# Mutating a minibinder against a Photorhabdus fimbrial biogenesis chaperone

This site on a Photorhabdus fimbrial biogenesis chaperone poses a mixed chemical problem: exposed strand edges offer backbone hydrogen bonds, nonpolar side chains lie between them, and arginines flank the surface. A 63-residue minibinder had to accommodate all three. All structures and binding effects described here were computed, not measured.

Target sequence: MVQGFVSPMDPDTGRFDAKTGQVPPFVVLPPLKRVEAGGKFSFRIRQLGGSLPPDRESAFVVSLRAIPGVAVPEMGASKHQTGKNSQVQVALQMNIRLFYRPQGVPARDNATVAKQVKFSLQGTQLRVENPTPYFLTFSVLKVGTQHADDHTRQTMVPPKGIQTYSFTAGGAGPLVWRFPGDSQDRHAPL

Starting binder: MEKFLGEFDDEDLKVIARQDGDDVILEFEIKNPENLAEVFNKSIFFPDPDDGIYLTPRKRKVN

The binder's third strand paired with the target between Gly39 and Ile45, and its fifth strand with target Arg97 to Arg101. Each candidate was made from, and compared with, the best design so far, called the incumbent. Below, residues belong to the binder unless marked as the target's.

## N41F + F45E

N41F + F45E was predicted to be neutral, and the starting design remained the incumbent. In the fourth strand, Asn41 had grazed target Leu92 and Gln93; Phe41 packed against target Leu92, while Phe40 lost its backbone hydrogen bond to target Met94. Loop position 45 made no lasting contact as either residue.

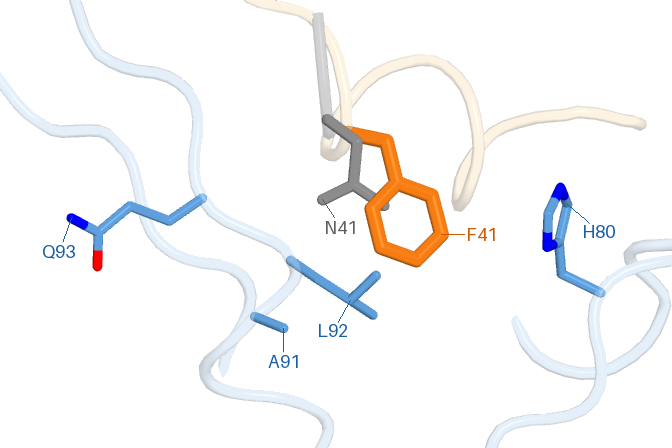
N41F near target Leu92 and Gln93, with the old side chain gray, the new one orange and target residues blue. The close-ups each come from a single predicted structure, whose polar contacts are dashed; the text counts only contacts that most of the models share.

## L13F + Y54L

With L13F + Y54L, predicted affinity was essentially unchanged, and the incumbent stood. Phe13 in the second strand lay against target Met94, as leucine had. Leu54 kept the tyrosine's packing on target Phe99 and Arg101, suggesting that an aromatic ring was dispensable there. Asp50 came close to the like-charged target Glu57.

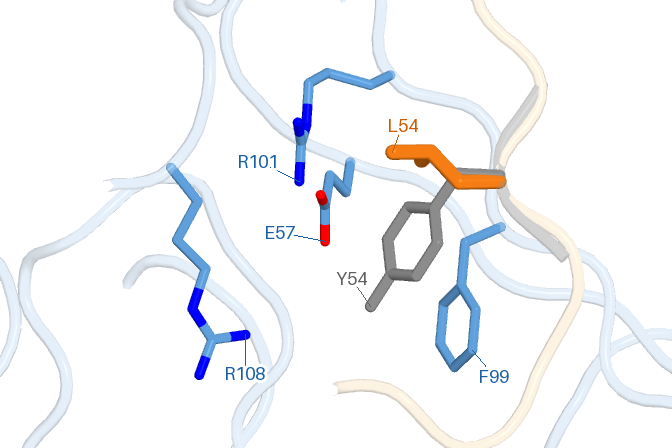
Y54L with target Glu57, Phe99 and Arg101.

## F45R + D50N

F45R + D50N increased predicted affinity and became the incumbent. In its loop, Asp50 had formed a salt bridge with target Arg108. Asn50 gave this up, kept its packing on target Phe99 and Met156, and hydrogen-bonded to target Arg97, Thr137 and the backbone of target Phe135. An amide can donate hydrogen bonds where a carboxylate cannot, which may explain the gain. Arg45 only brushed target Gln154, but its contribution was not isolated. Phe40 lost its backbone bond to target Met94.

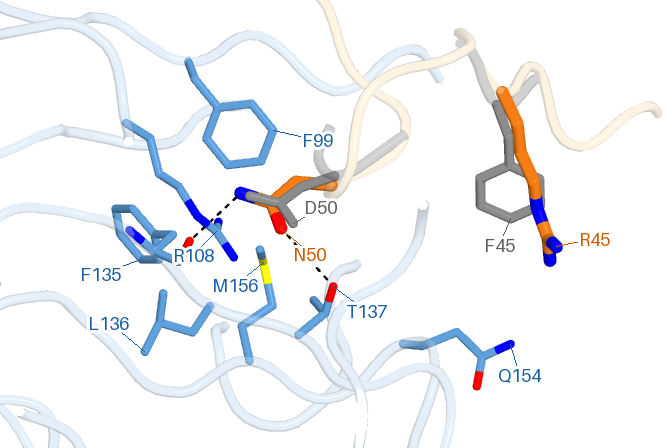
D50N + F45R with target Phe135, Thr137, Gln154 and Met156.

## I53M + Y54H

Predicted affinity held steady with I53M + Y54H, which was not adopted. Like isoleucine, Met53 packed on target Ile96 and Leu98 and paired with the backbone of target Arg97 and Phe99. His54 preserved the contacts with target Phe99 and Arg101. The fifth strand seemed to tolerate substitutions that maintained its pairing and packing.

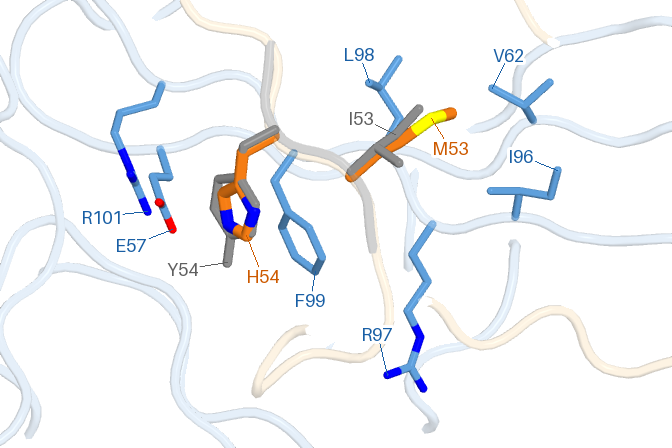
I53M + Y54H beside target Ile96, Leu98, Phe99 and Arg101.

## I30H + G52D

I30H + G52D was predicted to be deleterious and was discarded. In the third strand, His30 hydrogen-bonded to the backbone of target Gly38 but lost the isoleucine's packing on target Phe41. Asp52, replacing a loop glycine that made little contact, formed a salt bridge with target Arg97, while Asn50 lost its bond to that arginine. Leu13 also left target Met94. The new polar contacts apparently did not repay these losses.

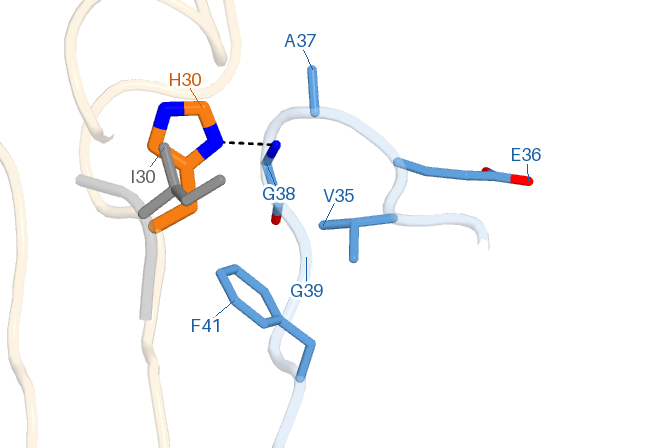
I30H with target Ala37, Gly38 and Phe41.

## V15L + E27A

V15L + E27A left predicted affinity about the same and was not retained. Leu15 reached from the second strand to pack on target Ile96, which valine had only skimmed. However, Phe28 lost contact with that residue and Phe40 with target Met94, so packing seemed merely redistributed. Position 27 stayed marginal to target Phe41 and Ser42.

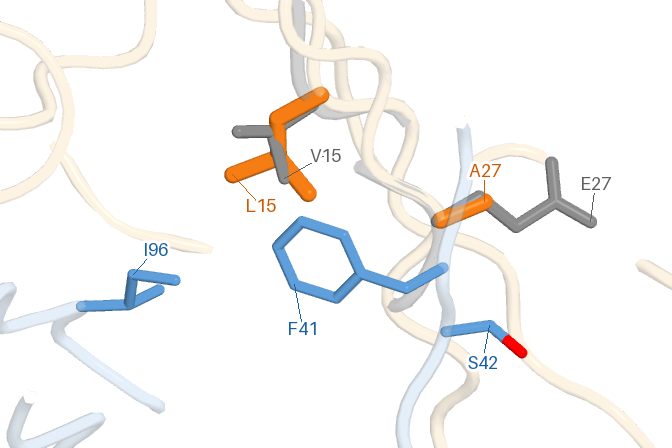
E27A + V15L near target Phe41, Ser42 and Ile96.

## F4Y + V15I

The predicted effect of F4Y + V15I was neutral, leaving the incumbent in place. First-strand position 4 had no persistent target contact before or after. Ile15 remained nonpolar and only lightly touched target Met94 and Ile96. Phe40 lost a backbone bond to target Gln93 without evident cost.

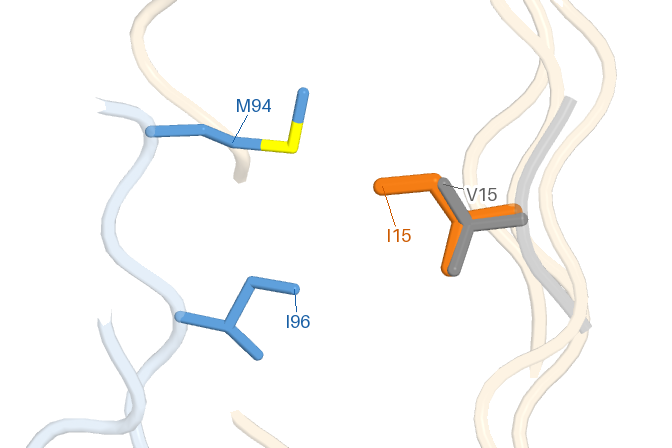
V15I beside target Met94 and Ile96.

## V15D + I25T

Predicted affinity was far lower with V15D + I25T, which was dropped. No reliable bound arrangement emerged, so new contacts could not be assigned. Val15 had sat near target Ile96, and Ile25 had packed on target Arg44. Because leucine and isoleucine were tolerated at position 15, a charge in nonpolar surroundings is a plausible cause, although the shorter, polar Thr25 may have contributed.

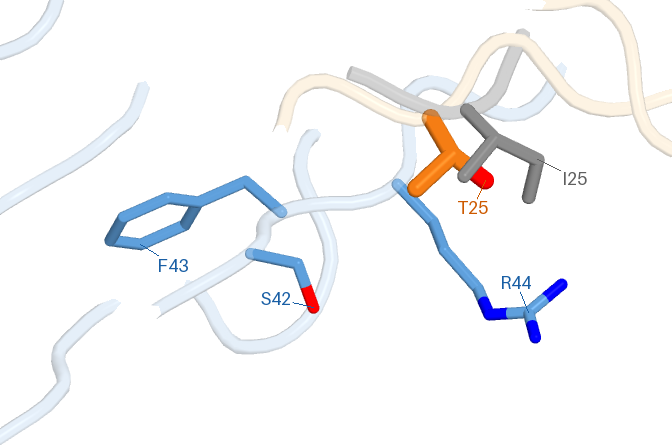
I25T with target Ser42, Phe43 and Arg44.

## F40Y + I44T

F40Y + I44T made little difference to predicted affinity and was set aside. Tyr40 kept the phenylalanine's packing on target Ala66 and Leu92 but lost target Val2, Met94 and the backbone bond to target Gln93. Thr44 retained target Ile96 but not Met94. These loop contacts appeared to have some slack.

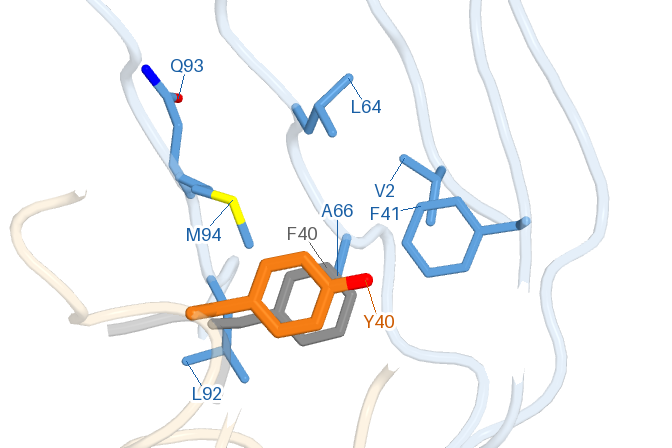
F40Y among target Val2, Ala66, Leu92 and Met94.

## V24T + F28H

V24T + F28H decreased predicted affinity, so the incumbent was kept. Both third-strand positions preserved their backbone pairing. However, Thr24 no longer packed on target Ile45, and His28 kept target Phe41 and Leu64 while losing target Met94 and Ile96. Asp51 also lost its salt bridge with target Arg153. Pairing alone seemed insufficient without nonpolar side chains to accompany it.

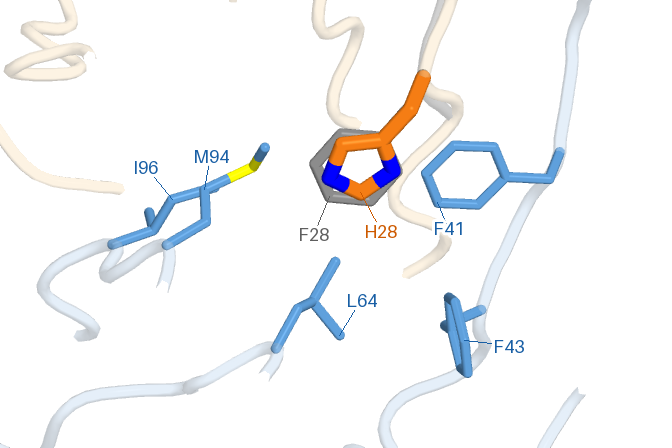
F28H with target Phe41, Leu64, Met94 and Ile96.

## F28Y + R60E

For F28Y + R60E, predicted affinity was comparable to that of the incumbent, which stayed. Tyr28 lost target Ile96 but kept target Phe41, Leu64 and Met94, and Leu26 gained packing on target Val62. A full-sized aromatic ring apparently still suited this patch. In the terminal loop, Glu60 lost the arginine's faint contact with target Gln103.

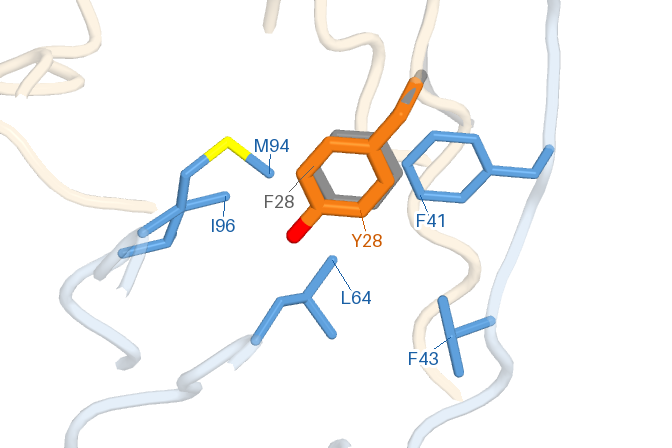
F28Y with target Phe41, Leu64, Met94 and Ile96.

## F40Y + G52Y

F40Y + G52Y lowered predicted affinity and was not carried forward. The binder shifted: Tyr40 lost the phenylalanine's packing and merely grazed target Met94 and Asn95, Tyr52 scarcely reached target Phe99, and Ile30 separated from target Gly38 and Gly39. Since F40Y had been tolerated alongside I44T, replacing the small, flexible Gly52 was the likelier cause, though this was not tested alone.

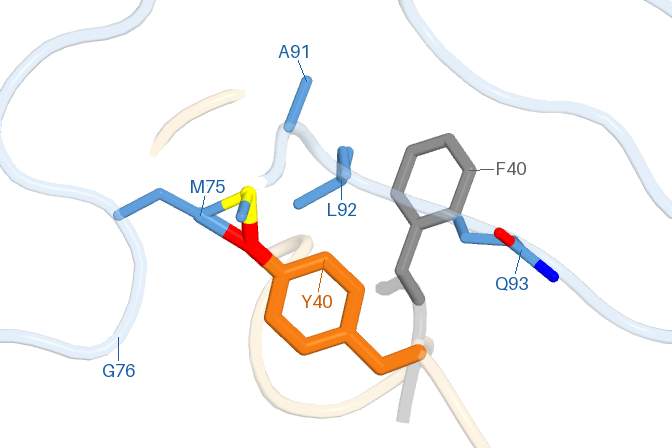
F40Y near target Leu92 and Gln93, with the old binder laid onto the new pose.

## F28Q + P57I

Predicted affinity decreased with F28Q + P57I, and the incumbent was retained. Gln28 held on to target Phe41 but lost target Leu64, Met94 and Ile96. Loop residue Ile57 added target Phe26 and Leu98 to the proline's contact with target Tyr100. As with histidine, a smaller, polar residue at position 28 probably covered the nonpolar patch poorly, outweighing any gain at position 57.

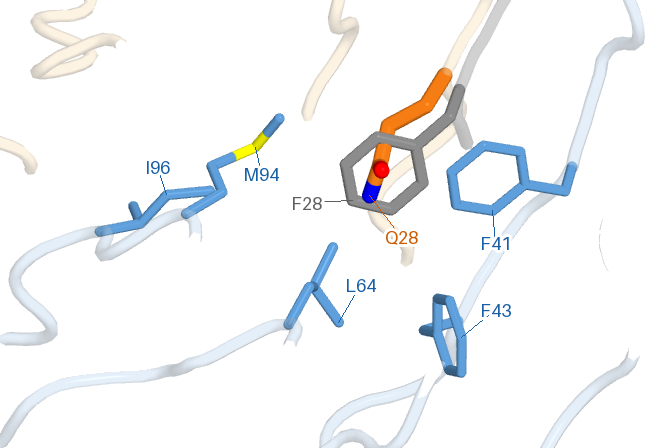
F28Q with target Phe41, Leu64, Met94 and Ile96.

## V39D + D51E

V39D + D51E was predicted to be beneficial and became the incumbent. Glu51 kept the aspartate's salt bridge with target Arg153 and also packed against it, plausibly through its extra methylene. Loop position 39 traded a glancing contact with target Met94 for one with target Leu92. Nearby, Phe40 moved its packing to target Val90, Asn41 hydrogen-bonded to target Asn95, and Lys42 paired with the backbone of target Gln93. Either region could have supplied the gain.

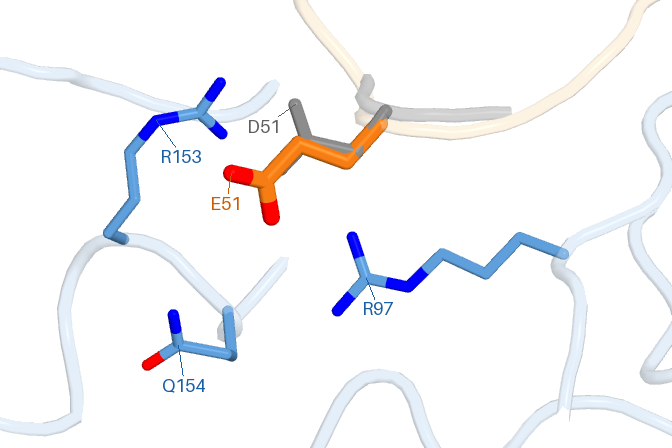
D51E near target Arg97, Arg153 and Gln154.

## P49E + E51G

Predicted affinity was lower with P49E + E51G, which was not adopted. Pro49 had packed on target Pro180 and hydrogen-bonded through its backbone to target Arg153. Glu49 instead formed a salt bridge with target Arg101, close to the like-charged target Glu57. Gly51 made no lasting contact. The loop thus released target Arg153, a likely reason for the decrease.

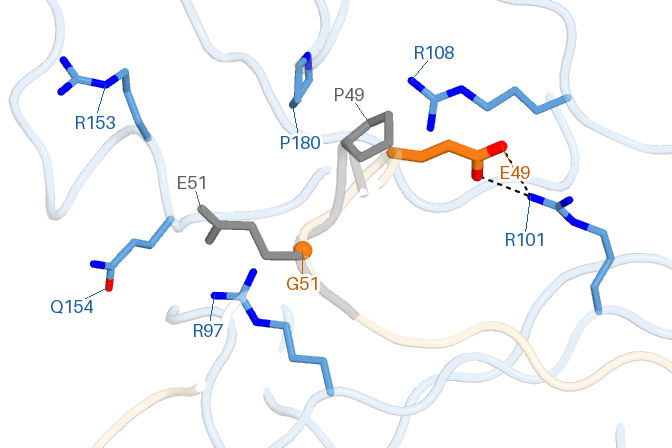
P49E + E51G with target Arg101, Arg153 and Pro180.

## E11P + E51D

E11P + E51D was predicted to be deleterious, and the incumbent stood. Asp51 formed salt bridges with target Arg97 and Arg153 but no longer packed on the latter, and Pro49 lost target Pro180. Loop position 11 made no steady contact either way. This reversal supported the value of glutamate's length, although Pro11 could have affected the fold.

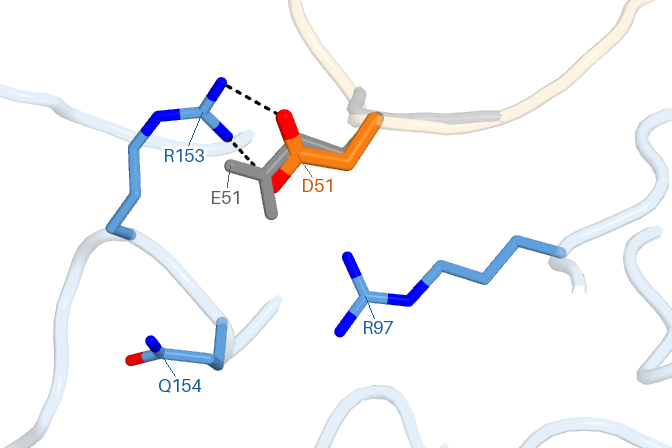
E51D near target Arg97, Arg153 and Gln154.

## Final design

The best design overall carried V39D + F45R + D50N + D51E. Its predicted affinity was higher than that of the start, and its interface was modelled with confidence.

Final binder: MEKFLGEFDDEDLKVIARQDGDDVILEFEIKNPENLAEDFNKSIRFPDPNEGIYLTPRKRKVN

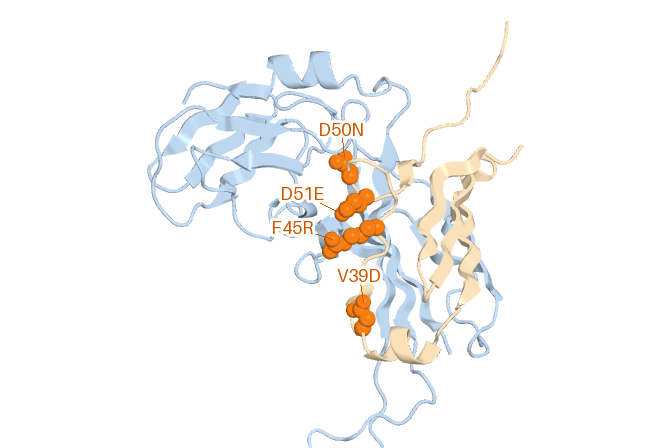
The final complex, with the target pale blue, the binder pale orange and side chains that differ from the start as orange spheres.

## What the target wants from a binder

The predictions favored backbone pairing through binder positions 24 to 30, 40 to 44 and 53 to 55, supported by nonpolar packing. Position 28 suited phenylalanine or tyrosine against target Phe41, Leu64 and Met94. The best design also kept Val24, Ile25 and Ile30, with Asp20 and Asp23 forming salt bridges to target Arg44. In the loop facing target Arg153, the favored combination was Pro49, an amide at position 50, glutamate at 51 and glycine at 52. Positions 13, 53 and 54 accepted the alternatives tried.

Mutations came in pairs, so individual assignments remain inferences. With that caveat, the predictions argued against charge at position 15, smaller polar residues at 28, shortening Glu51, replacing Gly52, and trading established packing for new salt bridges.